# Fitting a minibinder to the Tyr recombinase domain of y4rC

This site poses a mixed chemical problem. Arginines, lysines and histidines lie beside exposed aliphatic side chains, so a binder has to cover greasy surface without stranding charges away from water. The target is the Tyr recombinase domain of the putative integrase/recombinase y4rC from Sinorhizobium fredii.

Target sequence: TLVNFLTRPEVDALLAAPDRSTWSGRRDHAFLLVAVQTGLRLSEITGLKRDDLFFGTGAHLRVIGKGRKERCTPFAKSTTAVLRNWLKEPQRGDQGILFPSARGERLSVHGVQYMLNKHRQIASAMSPSLEGKRVTVHRLRHTMAMDLLQAGVDRAVIALWLGHESVETTQIYLEATLAMKEAALA

Starting minibinder, 91 residues: SRRRRRVEDAVESFADDLEEYAEEIEAEGGSPRDREAIRLIREAVRYLRRNAPNFDPADKRRAKAMEREINRVRPDGIVSEMFFELLLLAN

Here is the predicted structure of the unmutated complex.
């Protein structure tokens, strides 16, 4: 049975919620943008390193999953600009964590949930339906899957995008999957 | 076959998602209902991993039953969304 996933206005409100005049708000905005666009698992996002970003032809994230298996997840041009600006921030800690705590450590499960709920509360002023919804990384991932499904994207492609299938990542794969996502969500 | 391997990969990946969610519930606290939800989720994880290689219609019916039981204990909708994805993608 389908349950309440987030609408596009709700997602937009969440992305607008972080106060980008602060370091933590800029981190949170970049974190949310990656979460929404890639559908990565919580553990995958918190584990990302600065060195996992690639901006050449075919901008993408290198994601290391369970068992040290790697996959690549493309992201949109507009996300590239945000991530390039985020990387201009001084590195915190010696681990190179992409979205660190103020002390440079990997964000905890509690830390992520606190961040998401904080921004949900702020976003609810713009999108009141958010007051009755939990915002979690799992729900953001589900929301992306449902957006693709409603846009008519084939189930096998959705599975591939969400990392439910293993394929060798190539430049052609990155370009094709991003193009399909952009076309489906336009 | 490619389809069989595709389904197996999806079921295994979905089991990983469920385990991650159980860990998130564990981090929230230890109410009796949360502990029961974790137990049921991990039981589902074991079932899915065991049956991923030959995931068939009987397994799909079992998955629907597991979803209903977990949702009864923890009705936040997240597990229901996860199982919906499993049944959609494991075709």
């Amino acid at each position: 049975t389908l349950v309440n996933f987030l609408t596009r206005p709700e997602v937009d409100a969440l992305l607008a919620a972080p106060d980008r005049s602060t370091w933590s708000g800029r981190r949170d905005h970049a974190f949310l943008l990656v979460a929404v666009q890639t559908g990565l698992r919580l553990s995958e996002i918190t584990g990302l390193k600065r060195d996992d970003l690639f901006f050449g032809t075919g901008a993408h994230l290198r994601v290391i999953g369970k068992g040290r298996k790697e996959r690549c997840t493309p992201f949109a041009k507009s996300t590239t600009a945000v991530l390039r600006n985020w990387l201009k921030e001084p590195q915190r800690g010696d681990q190179g964590i992409l979205f660190p705590s103020a002390r440079g450590e990997r964000l905890s499960v509690h830390g992520v949930q606190y961040m998401l709920n904080k921004h949900r509360q702020i976003a609810s002023a713009m999108s009141p339906s958010l007051e009755g919804k939990r915002v979690t990384v799992h729900r953001l991932r589900h929301t992306m899957a449902m957006d693709l499904l409603q846009a008519g994207v084939d189930r096998a492609v959705i599975a591939l995008w969400l990392g439910h299938e293993s394929v060798e990542t190539t430049q052609i794969y990155l370009e094709a999957t991003l193009a399909m996502k952009e076309a489906a969500l336009a | 076959s490619r389809r069989r391997r595709r389904v197996e990969d999806a079921v295994e990946s979905f089991a990983d998602d469920l385990e991650e969610y159980a860990e998130e519930i564990e981090a929230e606290g230890g109410s009796p209902r949360d502990r029961e939800a974790i137990r049921l989720i991990r039981e589902a994880v074991r079932y899915l991993r065991r049956n991923a290689p030959n995931f068939d219609p009987a397994d799909k019916r079992r998955a629907k039953a597991m979803e209903r039981e977990i949702n009864r204990v923890r009705p936040d909708g997240i597990v229901s969304e996860m199982f919906f994805e499993l049944l959609l993608l494991a075709n």

The structures and the direction of every binding change are computed, and none has been checked by experiment.

At the outset, binder helix 1 lays D17, E20 and E24 along target R41, R141, S43 and H138. Helix 4 brings F84, L88 and L89 to the region around target M146, L149 and I158. Each mutant is built on the baseline, the best design so far, and compared with it.

## 1. D9N, Y21L, E28Q and D76W

Against the baseline, this mutant is predicted to be far worse. It has no reliable placement, so only the old contacts can be read. Binder E28 and D76 both form salt bridges to target R134, Y21 rests against target H138, and D9 is peripheral. Removing the partners of R134 is a plausible cost, but the mutations cannot be separated.

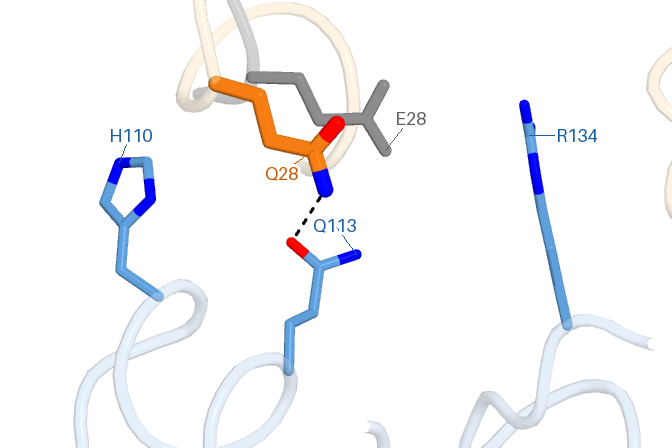
E28Q, with the old side chain in gray, the new one in orange, and target H110, Q113 and R134 in blue. Each close-up shows one of several predicted models, with close polar atoms joined by dashes; some don't hold up in repeat predictions, and the text doesn't count them.

## 2. A27N

Predicted affinity for the A27N variant goes down slightly. The alanine backbone in helix 1 hydrogen-bonds to target H110, whereas the asparagine leans on target V109. Trading that bond for an amide against a hydrophobic side chain may explain the small loss.

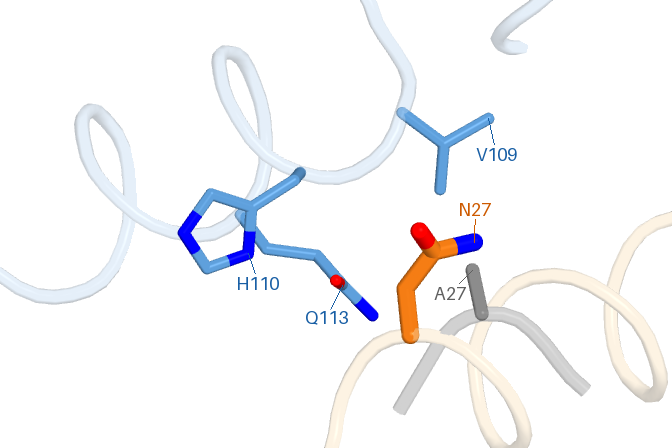
A27N beside target V109, H110 and Q113.

## 3. S13G, S80R, E81D and L89F

The model says these mutations strengthen the interface, and the mutant becomes the baseline. Binder S13 hydrogen-bonds to target R41 and H164, while glycine holds only R41, through its backbone. In helix 4, the shorter D81 gives up the salt bridge to target R139 but stays against target H142. F89 keeps the leucine's contacts with target R155 and I158 and loses A159 and H164. Position 80 makes no lasting contact either way.

Elsewhere, binder M82 reaches target H138, and binder R6 loses its salt bridge to target E165. The contacts do not readily explain the gain, and no single mutation can claim it.

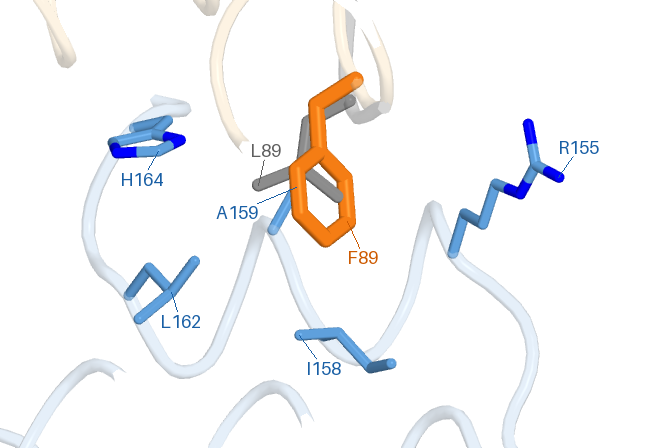
L89F among target R155, I158, A159, L162 and H164.

## 4. E20I, D76Q, L88Q and F89I

This combination is computed to be far worse than the new baseline, with no convincing binding mode. In the baseline, binder E20 hydrogen-bonds to the backbone of target L42 and S43 and to the S43 side chain, which isoleucine cannot do. L88Q puts a polar group where leucine meets target L149. Also altered are binder D76, whose backbone bonds to target R139, and F89, against target R155 and I158. Any of these could contribute.

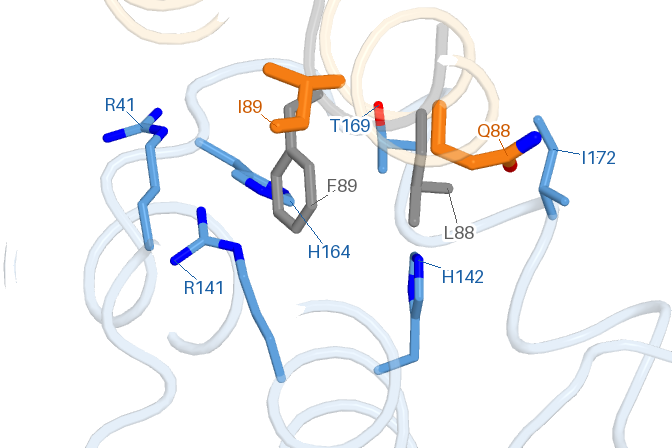
F89I and L88Q, with the old binder laid onto the new pose and target R41, R141, H142 and H164 drawn.

## 5. E20Q, E24H, G77S and D81Y

Predicted affinity for this variant falls sharply, and the docking becomes uncertain. The binder loses the charge of E20, at target L42 and S43, and that of E24, which hydrogen-bonds to target H138. Tyrosine adds bulk where D81 meets target H142, and serine replaces a loop glycine that grazes target N4 and R139. Stripping acids from the face opposite a basic surface is a likely cause.

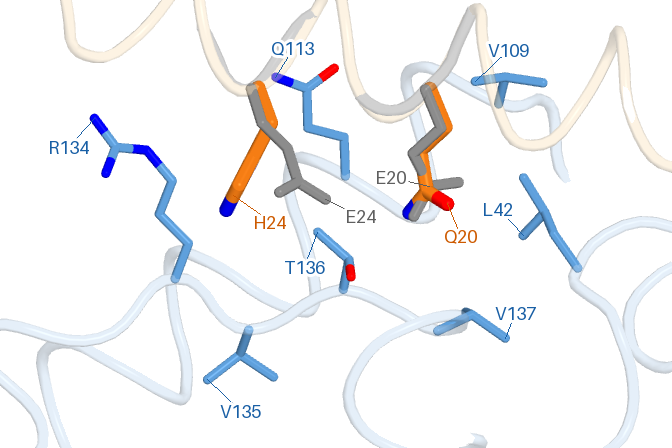
E20Q and E24H, with the old binder superposed on the new pose, near target L42, V109, Q113 and R134.

## 6. I78K

The model says I78K alone greatly weakens the interface, leaving no trustworthy complex. This helix 4 isoleucine sits against target T136 and H138, with target R134 and R139 nearby. Lysine probably both spoils a nonpolar contact and brings positive charge too near the arginines.

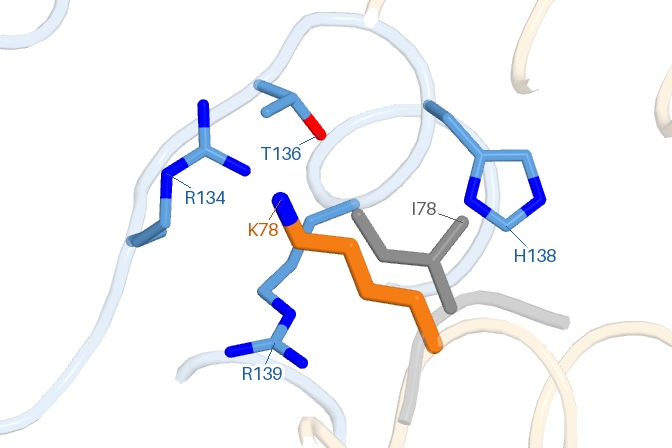
I78K with target R134, T136, H138 and R139.

## 7. D81T

Relative to the baseline, D81T is predicted to be worse. Threonine keeps the contact with target H142 and adds one with target N4, while binder D9 gains a hydrogen bond to target S166. Those additions do not account for a loss. Perhaps negative charge near target R139 helps even without a direct salt bridge, or the branched threonine suits helix 4 poorly.

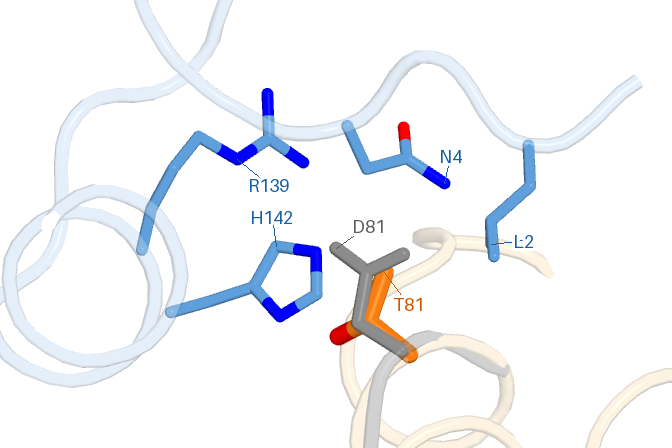
D81T near target L2, N4, R139 and H142.

## 8. F14L, D17W, D76S and D81K

Predicted affinity for this variant drops steeply, and no dependable arrangement emerges. D17W removes the binder's salt bridges to target R41 and R141, and D81K reverses the charge beside target H142. Both look costly, although the changes at binder F14, against target H164, and D76, backbone-bonded to target R139, may share the blame.

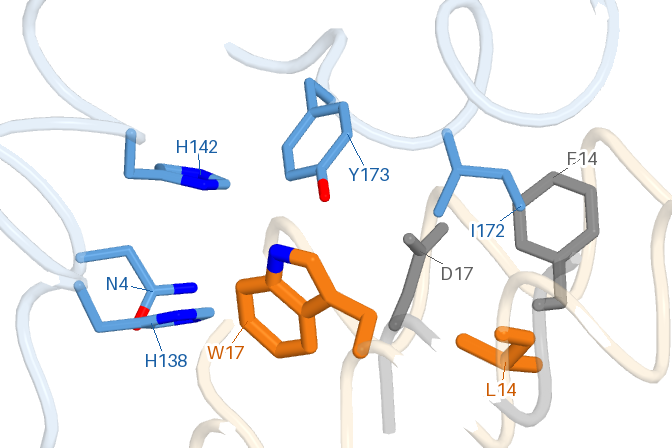
D17W and F14L, with the old binder overlaid on the new pose and target N4, H138, H142, I172 and Y173 shown.

## 9. F14N

The model says F14N weakens the interface. Phenylalanine lies against target H164, which asparagine only brushes. Other contacts shift too: binder D16 moves from target K66 to R68, and binder D81 leaves target H142. The spread of changes suggests that the ring may help seat helix 1 within the binder.

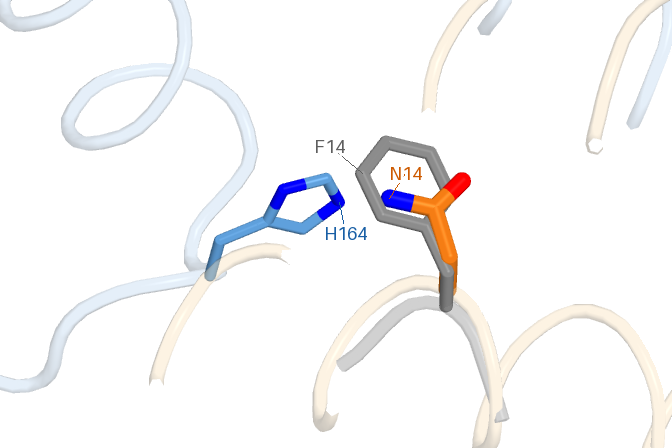
F14N next to target H164.

## 10. R6N, D9R, E23Q and E24L

Compared with the baseline, this mutant is predicted to be far worse, and it docks differently. Binder N6 touches target E168, and R9 forms a salt bridge to target E165. However, Q23 loses the bridge to target K66, and L24 lies on target L42, S43 and V109 without the glutamate's hydrogen bond to H138. The new ion pair apparently cannot offset what is lost farther along helix 1.

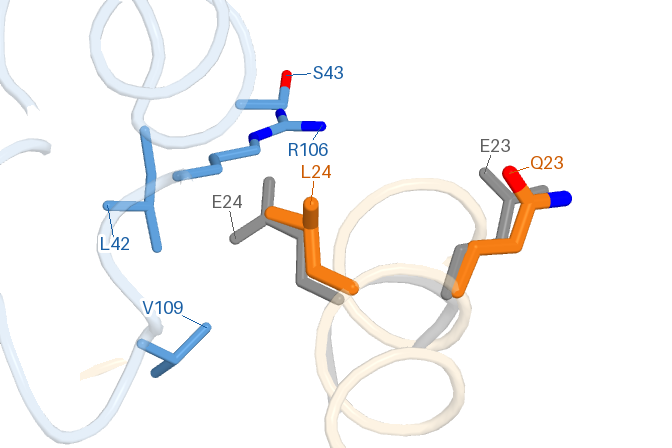
E24L and E23Q, with the old binder laid onto the new pose, beside target L42, S43, R106 and V109.

## 11. G13N

Predicted affinity for the G13N variant goes down. Asparagine keeps the backbone bond to target R41 and adds hydrogen bonds to the backbone of target G163 and H164. Meanwhile, binder F14 loses target H164 and binder E24 loses target L42. A larger residue here may disturb the seating of helix 1 by more than its own bonds repay.

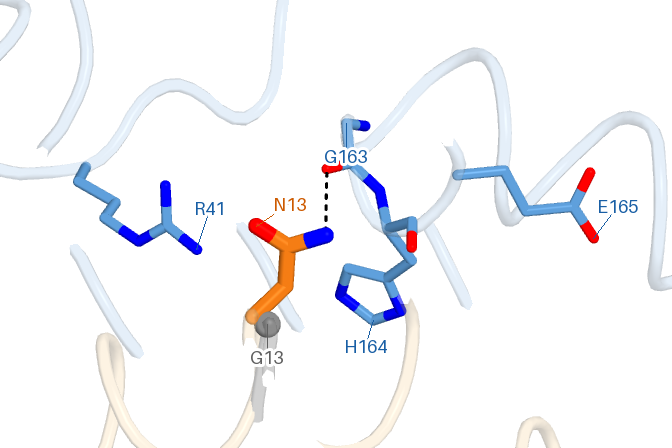
G13N with target R41, G163, H164 and E165.

## 12. F84W

The model says F84W weakens the interface. Either ring rests on target M146, so the larger indole finds no new partner. Small gains elsewhere come with the loss of binder E24's contact with target L42, and the contacts offer no clear explanation.

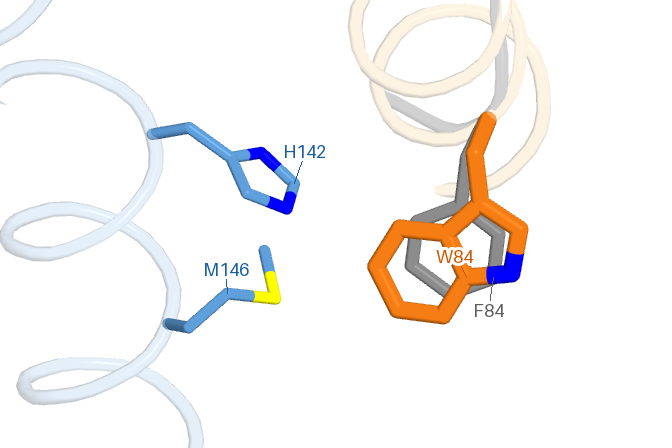
F84W beside target H142 and M146.

## 13. V11A

Against the baseline, V11A is predicted to be better, and it is carried forward. Neither side chain makes a persistent contact with the target, so the effect is presumably indirect, perhaps through alanine's greater helix propensity. Binder D81 gains a hydrogen bond to target N4 and D9 meets target S166. Binder F14 leaves target H164, which suggests that this particular contact is dispensable.

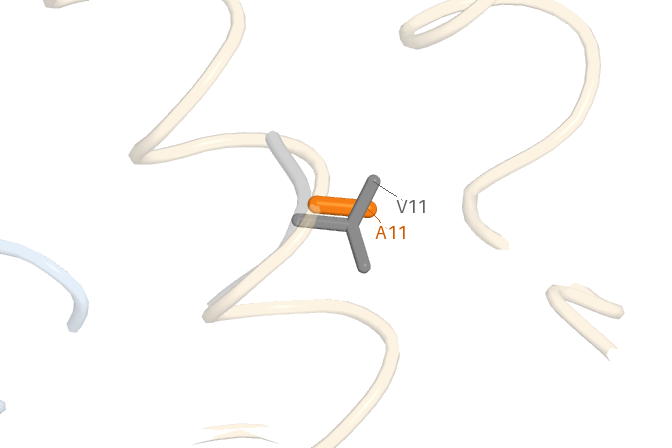
V11A, with no target residue close enough to be drawn.

## 14. E19D, E85F, L86F and N91Q

Predicted affinity for this variant goes up slightly, making it the baseline. Binder D19 forms a salt bridge to target K66, which the glutamate only skims. F85 trades a hydrogen bond to target H142 for packing across H142, A145 and M146, a largely nonpolar patch that suits a ring. Binder position 86 stays out of steady contact, and 91 remains at the fringe of target R155. D19 and F85 are the likeliest contributors, though neither is tested alone.

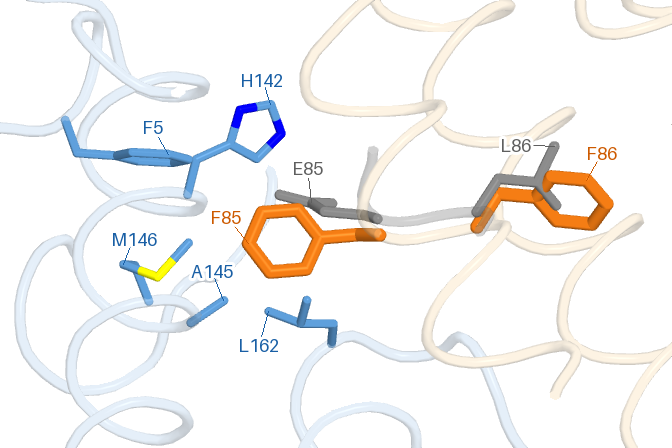
E85F and L86F with target F5, H142, A145, M146 and L162.

## 15. E12D, G13N, E67K and F85M

The model says this set weakens the interface. Binder M85 touches target H142 but gives up A145 and M146. N13 hydrogen-bonds to target R41, R141 and H164, while binder D17 loses its bond to H164 and E20 its contact with R41, as though the asparagine competes with them. Binder positions 12 and 67 have little or no contact. The result agrees with G13N alone, and the missing ring may add to it.

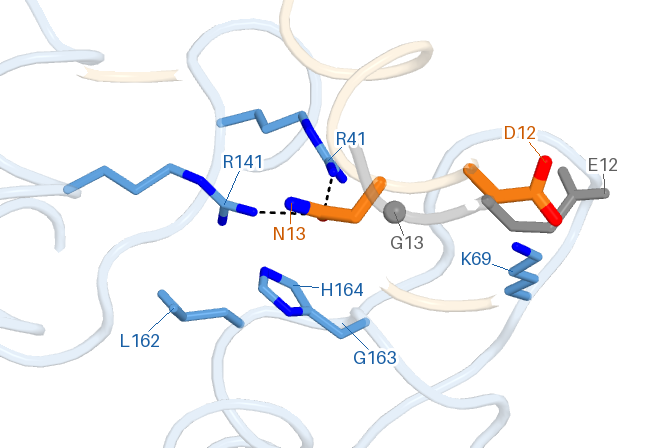
G13N and E12D near target R41, K69, R141 and H164.

## 16. D19E, E28Y, F85I and F89L

By the prediction, this mutant is probably worse than the baseline, which is retained. Binder E19 preserves the salt bridge to target K66. Y28 lies against target H110, forfeiting a salt bridge to R134 and a hydrogen bond to Q113. In helix 4, I85 reaches only target M146, and L89 exchanges target L162 for R155. Lost charge pairing and thinner packing could both contribute.

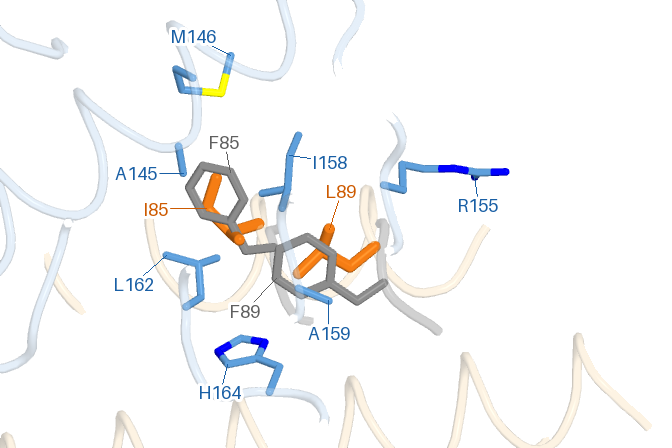
F89L and F85I among target A145, M146, R155, I158, L162 and H164.

## What this target wants from a binder

The best design is mutant 14, which is predicted to bind far better than the start. It carries V11A, S13G, E19D, S80R, E81D, E85F, L86F, L89F and N91Q.

Final sequence: SRRRRRVEDAAEGFADDLDEYAEEIEAEGGSPRDREAIRLIREAVRYLRRNAPNFDPADKRRAKAMEREINRVRPDGIVRDMFFFFLLFAQ

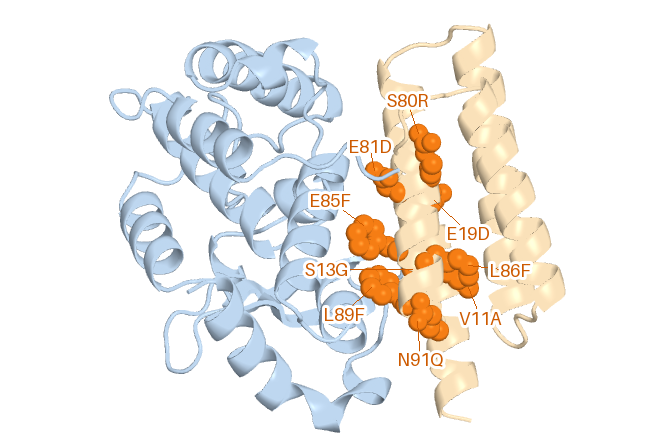
The whole final complex, with the target in pale blue, the binder in pale orange, and side chains that differ from the start as orange spheres.

The predictions favor an acidic face on binder helix 1: D17 for target R41 and R141, D19 and E23 for K66, E20 for L42 and S43, E24 for H138, and E28 for R134. The evidence supports these acids as a group, since none is mutated alone. Small residues are preferred earlier in that helix, with alanine at 11 and glycine at 13, while position 14 does better as phenylalanine than as asparagine.

On helix 4, the predictions favor a mostly hydrophobic face: I78 against target H138, F84 and F85 around M146, L88 on L149, and F89 over I158, A159 and L162. An aspartate suits binder position 81, beside target H142.

They argue against lysine at binder position 78, tryptophan at 84, threonine at 81, asparagine at 13 and, mildly, at 27, and against removing several interface acids together. Extra hydrogen bonds alone are a poor guide to predicted affinity, because a side chain can gain them while its neighbors lose their hold.